The site on this bacterial DUF2283 domain-containing protein poses a problem of mixed chemistry. Its strands and loops set greasy side chains beside charged ones and exposed backbone, so a binder has to cover the hydrophobic parts without burying polar groups that have no partner.

The target sequence is: MTLAKIDLSLYTQLVTNIKHLPSQDFYLSYDAKADVVYINFQNPAASADDSELTHDDVIIRYNKHDEIIGLTILHASKR

The starting binder is a nanobody (VHH) of 121 residues: QVQLVESGGGLVQAGGSLRLSCAASGFTGYPLLMAWYRQAPGKEREWVAAILVSKGTTRYADSVKGRFTISRDNAKNTVYLQMNSLKPEDTAVYYCNVLIVLDNGLQRVYWGQGTQVTVSA

In silico complex, binder last:
Amino acid sequence: MTLAKIDLSLYTQLVTNIKHLPSQDFYLSYDAKADVVYINFQNPAASADDSELTHDDVIIRYNKHDEIIGLTILHASKR
Amino acid sequence: QVQLVESGGGLVQAGGSLRLSCAASGFTGYPLLMAWYRQAPGKEREWVAAILVSKGTTRYADSVKGRFTISRDNAKNTVYLQMNSLKPEDTAVYYCNVLIVLDNGLQRVYWGQGTQVTVSA
Repeated sequence: MTLAKIDLSLYTQLVTNIKHLPSQDFYLSYDAKADVVYINFQNPAASADDSELTHDDVIIRYNKHDEIIGLTILHASKR
Repeated sequence: QVQLVESGGGLVQAGGSLRLSCAASGFTGYPLLMAWYRQAPGKEREWVAAILVSKGTTRYADSVKGRFTISRDNAKNTVYLQMNSLKPEDTAVYYCNVLIVLDNGLQRVYWGQGTQVTVSA
């Protein structure tokens, strides 16, 4: 029996800044074809009432109380 | 079924203009971002322009700034790319995509099948 190798450093590097996130719960997915990372700070994910695109190519999504509910990171791999 | 239909491609002489259209339909939820990409033969697909649906904020790749304009018709879920001062280097298949916020709050990108733009010297 051969166990699959996994590079744990990739995953531990991914969470290095976890203490600085605005929520204890977040959901992240990546669309490789579009090169976009989706971050949702609640489950279930909520519809945005407003959004803005930063000069750093991040879409910030807000609820009706102006609270941030997610980020959409464009050109994610090119940072 | 989500469908994106690009149109407006064709053959044009250098220095000319074309206007591409992309109509998005068949989705639930709402569009957040609409964008154009292009792919020349033997090259990787590259981003060209994007527009944020809510505010109309636009972004352009450096190679097209000042020549291309992205715009949107809010009533029709249609995005346009006005391409002026075209160069042979702009020759590519142009794809639109749309980033949709689905009814469950998750996001998904859908792609069109592309329209050919050929710029002759």

Residues are numbered sequentially along each chain, not by an antibody scheme. All structures here are computed, and each gain or loss in binding is a model's assessment of the interface, not a measurement. Every mutant is built on and compared with the working design, the best so far, which begins as the starting nanobody.

The first mutant has phenylalanine in place of Leu52 and glycine in place of Arg59, both in CDR2, and the modelled interaction gets much weaker. Leu52 lies against the target's Glu52, Leu53 and Ile59, while Arg59 forms a salt bridge with its Asp57. The mutant cannot be placed reliably, and either the added bulk or the deleted side chain could be responsible.

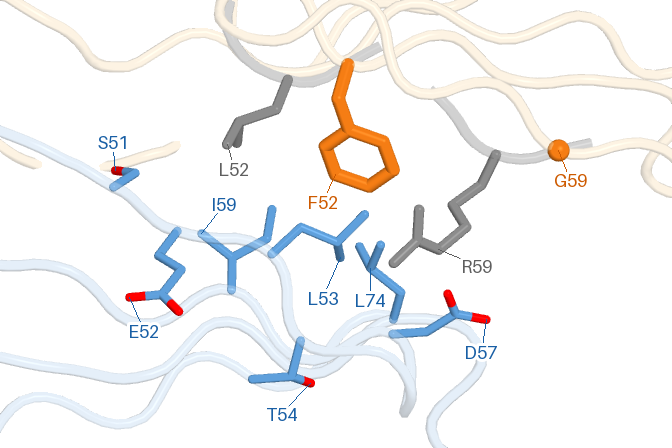
Phenylalanine at 52 and glycine at 59 near the target's Leu53, Asp57 and Ile59, with old side chains gray, new ones orange and target residues blue. In every panel, a dashed line is a polar contact in that particular model; some don't hold up in repeat predictions, and the text doesn't count them.

Methionine in place of Leu106, in CDR3, is predicted to be harmless but no help. Both side chains only graze the target's Asn40 and Ala45, which probably leaves little to gain or lose. Leucine stays.

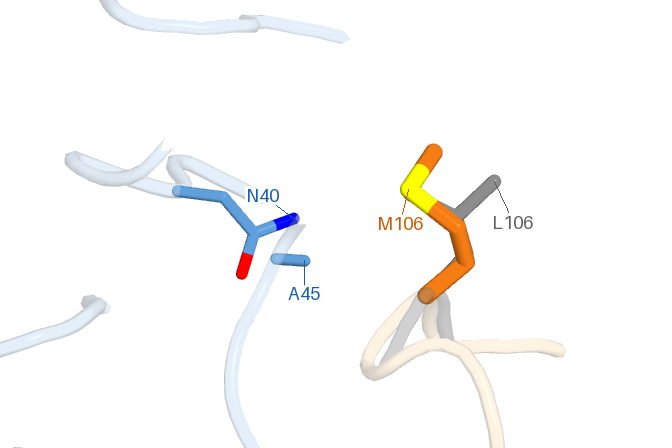
Methionine in place of Leu106, near the target's Asn40 and Ala45.

With phenylalanine in place of Tyr30 in CDR1 and threonine in place of Ser54 in CDR2, predicted binding hardly moves. Phe30 gives up tyrosine's hydrogen bond to the backbone of the target's Ala48 but rests against that residue. Thr54 retains a hydroxyl and still bonds to the target's Ser51, though no longer to its backbone. Neither change is kept.

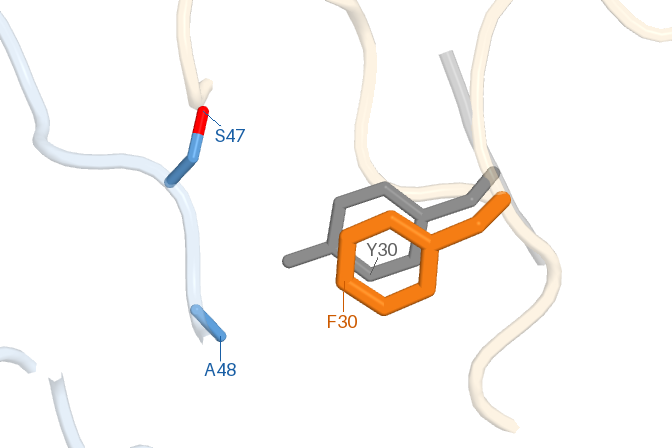
Phenylalanine in place of Tyr30, with the target's Ser47 and Ala48.

Threonine in place of Tyr30, together with phenylalanine in place of Leu32, weakens the modelled interaction. Originally these CDR1 residues reach the target's Ser47 and Ala48, and its Ile59 and Arg61, respectively. No dependable arrangement emerges for the mutant, so contacts cannot tell us which change hurts.

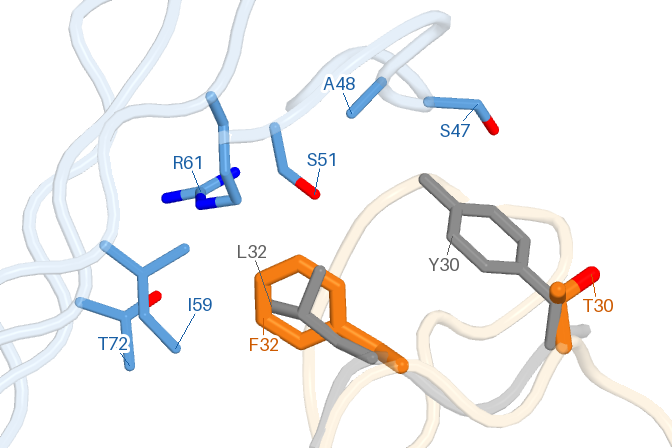
Threonine at 30 and phenylalanine at 32, near the target's Ser47, Ala48, Ile59 and Arg61.

Methionine in place of Leu52 and valine in place of Thr57 leave the modelled interaction about level. Met52 trades the target's Ile59 for Ser51, and Val57 covers the target's Leu53 as threonine does, suggesting that this contact needs no hydroxyl. The working design is unchanged.

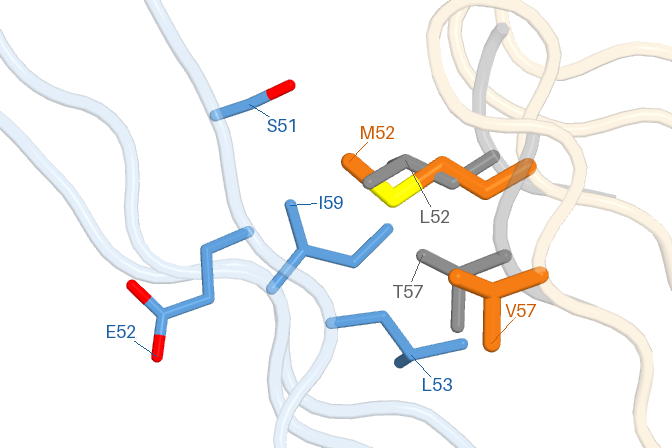
Methionine at 52 and valine at 57, with the target's Ser51, Glu52, Leu53 and Ile59.

Proline in place of Val109, in CDR3, is predicted to be helpful. Valine touches the target's Ala34, whereas proline meets its Asp31 and Tyr38. Elsewhere, the binder's Val101 and the backbone of Gly105 now reach the target's Arg61, although Gln107 loses touch with it. Proline restricts the backbone, so it may be reseating the loop. This mutant becomes the working design.

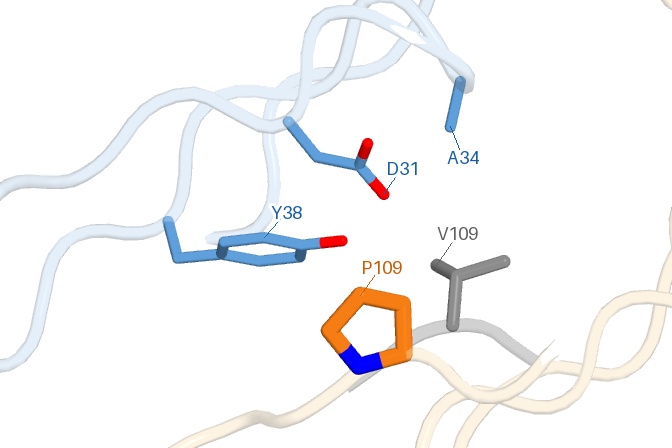
Proline in place of Val109, with the target's Asp31, Ala34 and Tyr38.

With asparagine in place of Gly105, also in CDR3, the modelled interaction gets stronger. The backbone hydrogen bond to the target's Arg61 survives, and the new side chain bonds to Arg61 and the backbone of the target's Ile69. An amide can both donate and accept hydrogen bonds, which plausibly suits these partners. Asn105 is carried forward.

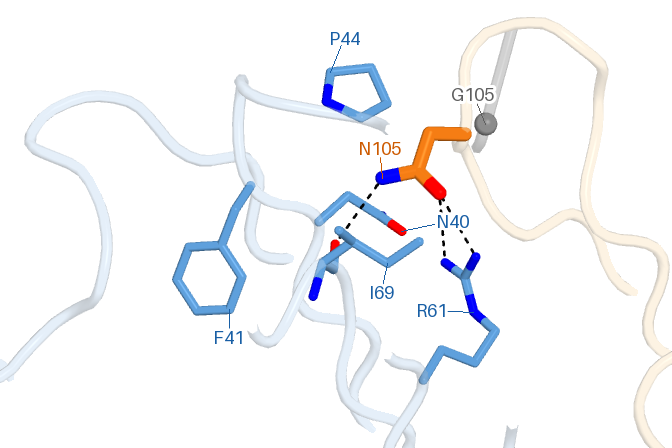
Asparagine in place of Gly105, near the target's Arg61 and Ile69.

Methionine in place of Leu33 in CDR1, combined with isoleucine in place of Asn105, is predicted to be very harmful. Met33 keeps contact with the target's Ile59 and adds Leu74. Ile105 loses asparagine's hydrogen bonds and only brushes the target's Asn40 and Arg61. That loss is the likelier cause, but the pair does not isolate it.

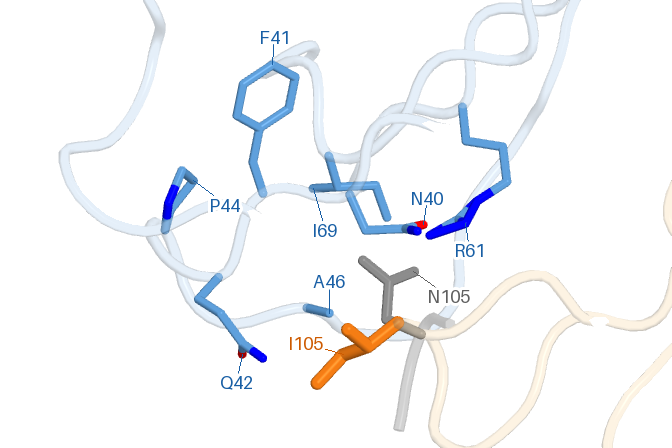
Isoleucine in place of Asn105, near the target's Asn40, Arg61 and Ile69.

Glutamate in place of Gln107 and isoleucine in place of Pro109 strengthen the modelled interaction. Glu107 gives up glutamine's hydrogen bonds to the target's Asn40 and Leu71 backbone, still engages Tyr38 and Thr72, and gains a salt bridge with Arg61. Position 109 shifts from the target's Tyr38 to its Val36. Pairing opposite charges and matching greasy side chains both make sense, so the credit cannot be divided. Both changes enter the working design, where Asn105 now lies along the target's Ala45, Ala46 and Ser47.

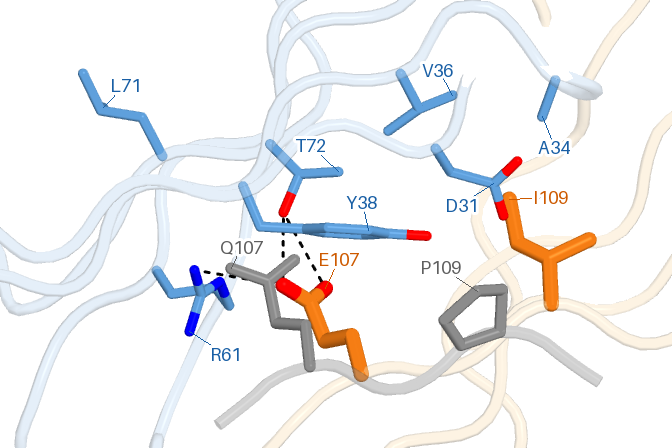
Glutamate at 107 and isoleucine at 109, with the target's Val36, Tyr38, Arg61 and Thr72.

Predicted binding falls sharply with tyrosine in place of Lys55 and isoleucine in place of Thr57, and the model finds no convincing complex. Lys55 supplies a salt bridge to the target's Asp50 and a hydrogen bond to its Ser51 backbone, while Thr57 touches its Leu53. Since valine was tolerated at 57, the missing charge is the main suspect, though isoleucine's extra bulk could contribute.

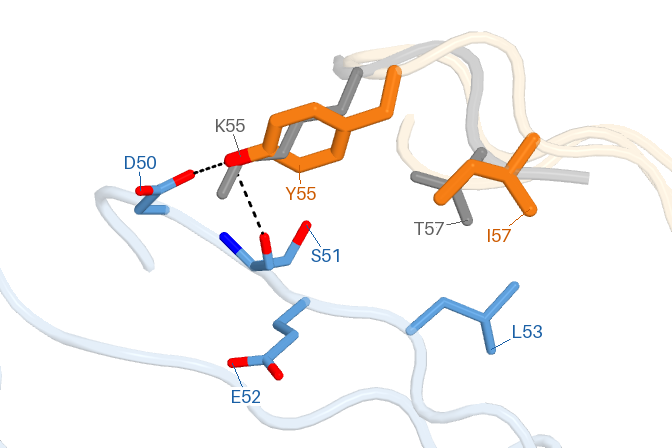
Tyrosine at 55 and isoleucine at 57, near the target's Asp50, Ser51 and Leu53.

Glycine in place of Asn105 restores the original residue, and the modelled interaction gets weaker. Asparagine's hydrogen bond to the backbone of the target's Ala45 disappears, and contact with Ala45 through Ser47 becomes faint. The side chain appears useful in its new surroundings too.

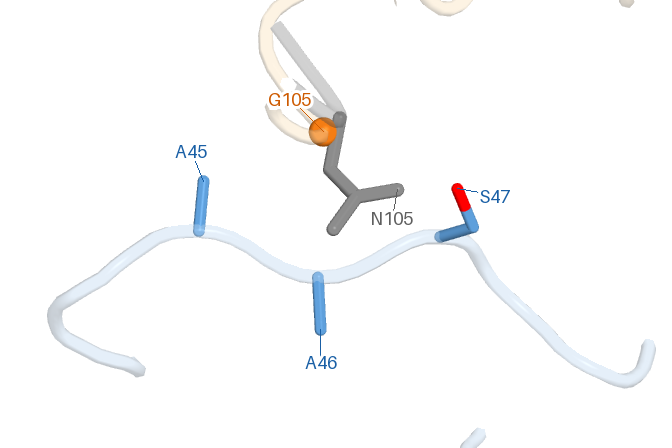
Glycine in place of Asn105, beside the target's Ala45, Ala46 and Ser47.

Glutamine in place of Asn105 is predicted to be harmful. It covers the same stretch of the target but misses the hydrogen bond to Ala45. One extra methylene probably carries the amide out of position, so length seems to matter along with polarity. Asparagine stays.

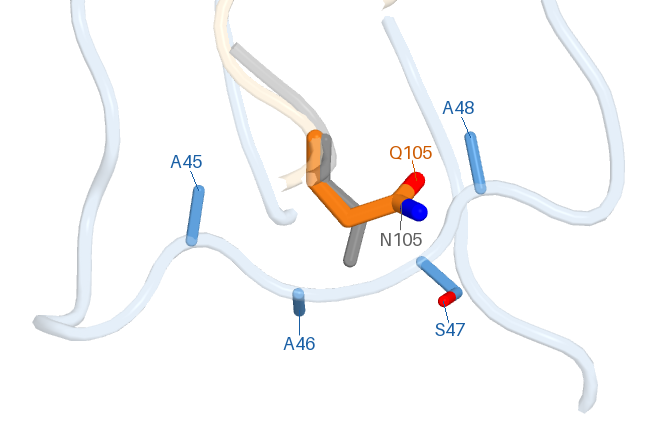
Glutamine in place of Asn105, beside the target's Ala45, Ala46 and Ser47.

Glutamine in place of Arg59 makes no clear difference to predicted binding. The salt bridge with the target's Asp57 goes, yet glutamine still lies against Leu53, His55 and Asp57, and bonds to the backbone of Thr54 instead of His55. A long polar side chain seems sufficient, even uncharged. Arginine is retained.

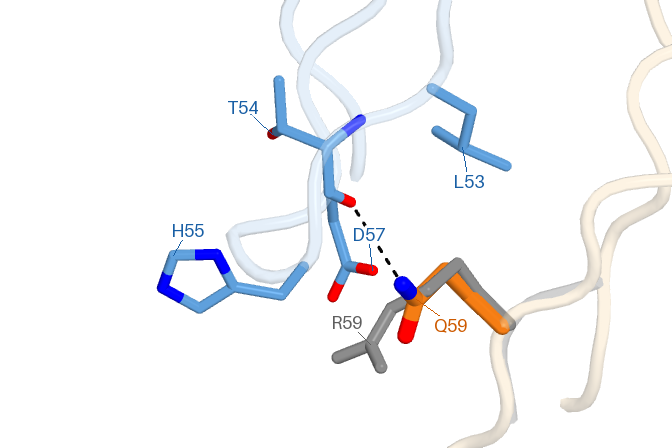
Glutamine in place of Arg59, with the target's Leu53, Thr54, His55 and Asp57.

Methionine in place of Leu106, now tried in the remodelled CDR3, leaves the modelled interaction much as it was. Either residue still only skims the target's Asn40 and Ala45, and leucine remains.

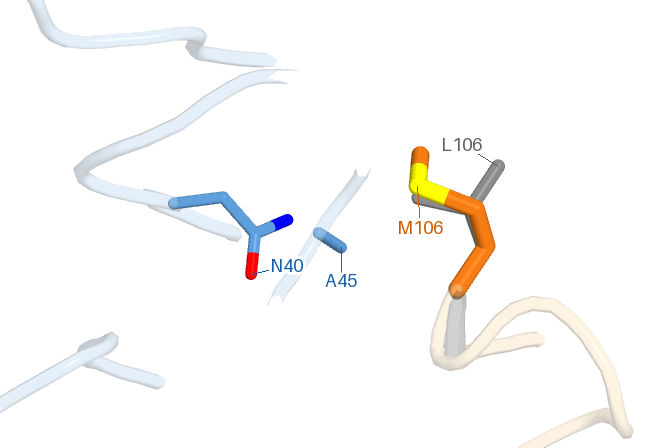
Methionine in place of Leu106, near the target's Asn40 and Ala45.

With valine in place of Leu32, the modelled interaction gets far weaker. Leucine sits against the target's Ile59, which the shorter valine scarcely reaches. The binder's Tyr37 and Arg59 also lose some contacts, suggesting that a small gap here unsettles the wider interface.

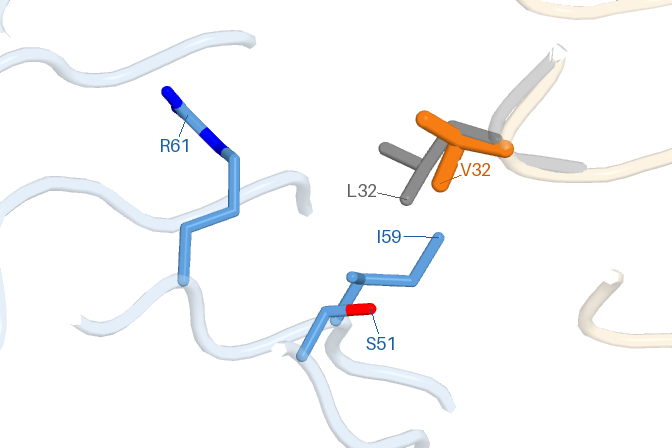
Valine in place of Leu32, near the target's Ser51, Ile59 and Arg61.

Asparagine in place of Leu32 is predicted to be severely harmful. It resembles leucine in outline but is polar, and makes only glancing contact with the target's Ser51 and Ile59. Taken with valine, this implies that the position needs both reach and a hydrophobic tip, and Leu32 stays.

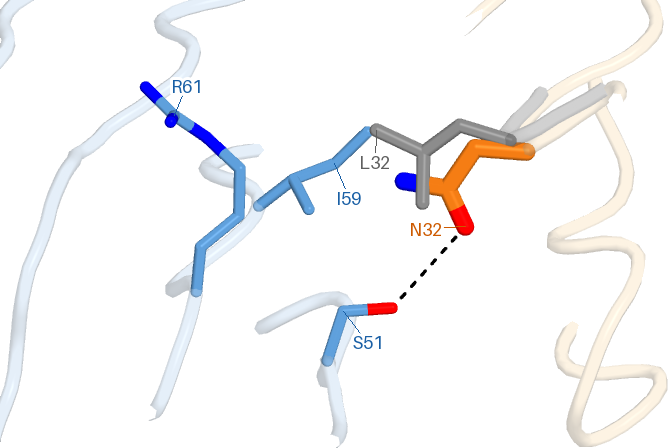
Asparagine in place of Leu32, near the target's Ser51, Ile59 and Arg61.

Phenylalanine in place of Ser54 lowers predicted binding. The hydrogen bond to the target's Ser51 is lost, and the ring finds no lasting contact in exchange. Since threonine kept that bond and was tolerated, a small hydroxyl-bearing side chain seems to be what fits.

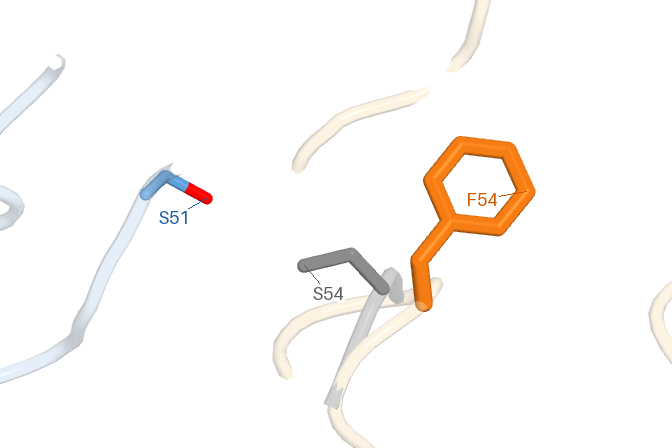
Phenylalanine in place of Ser54, near the target's Ser51.

Isoleucine in place of Leu33 makes the modelled interaction weaker. It still touches the target's Ile59 but not Leu74, and the binder's Leu52 also loses contact with Ile59. Branching closer to the backbone probably fits this hydrophobic cluster less well, so leucine is kept.

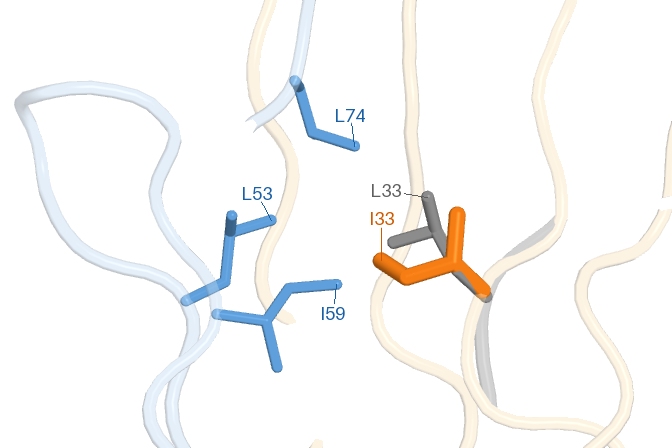
Isoleucine in place of Leu33, with the target's Leu53, Ile59 and Leu74.

The best design overall has asparagine in place of Gly105, glutamate in place of Gln107 and isoleucine in place of Val109, all in CDR3. Its interface is modelled with confidence, and its predicted binding is far stronger than the starting nanobody's.

Its sequence is: QVQLVESGGGLVQAGGSLRLSCAASGFTGYPLLMAWYRQAPGKEREWVAAILVSKGTTRYADSVKGRFTISRDNAKNTVYLQMNSLKPEDTAVYYCNVLIVLDNNLERIYWGQGTQVTVSA

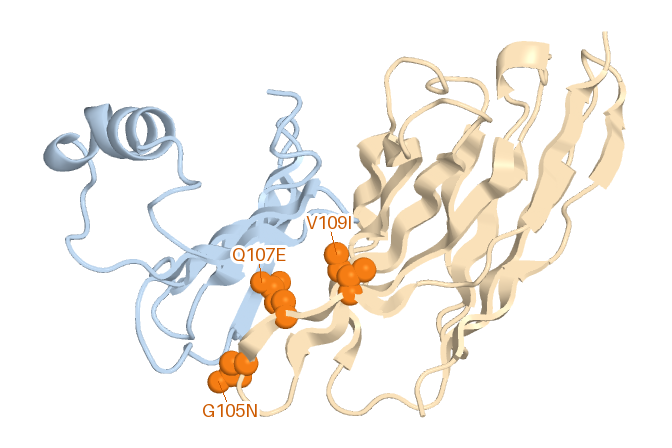
The final complex, with the target pale blue, the binder pale orange and side chains that differ from the start as orange spheres.

For this target, the predictions favor a hydrophobic centre in which the binder's Leu32, Leu33 and Leu52 surround the target's Ile59, with Leu33 extending to its Leu74. The framework's Tyr37, Trp47 and Trp111, never varied, add contacts with the target's Ala34, His75 and Lys33. Around this centre, the favored binder has a small hydroxyl-bearing residue at 54 for the target's Ser51, asparagine at 105 for its Ala45 backbone, and a long polar residue at 59. Lys55 facing the target's Asp50, Glu107 facing its Arg61 and Ile109 against its Val36 are also favored, though each was tested only alongside another change. Position 106 accepts leucine or methionine. The predictions argue against a shorter or polar residue at 32, isoleucine at 33, a bulky ring at 54, and removing or lengthening the amide side chain at 105.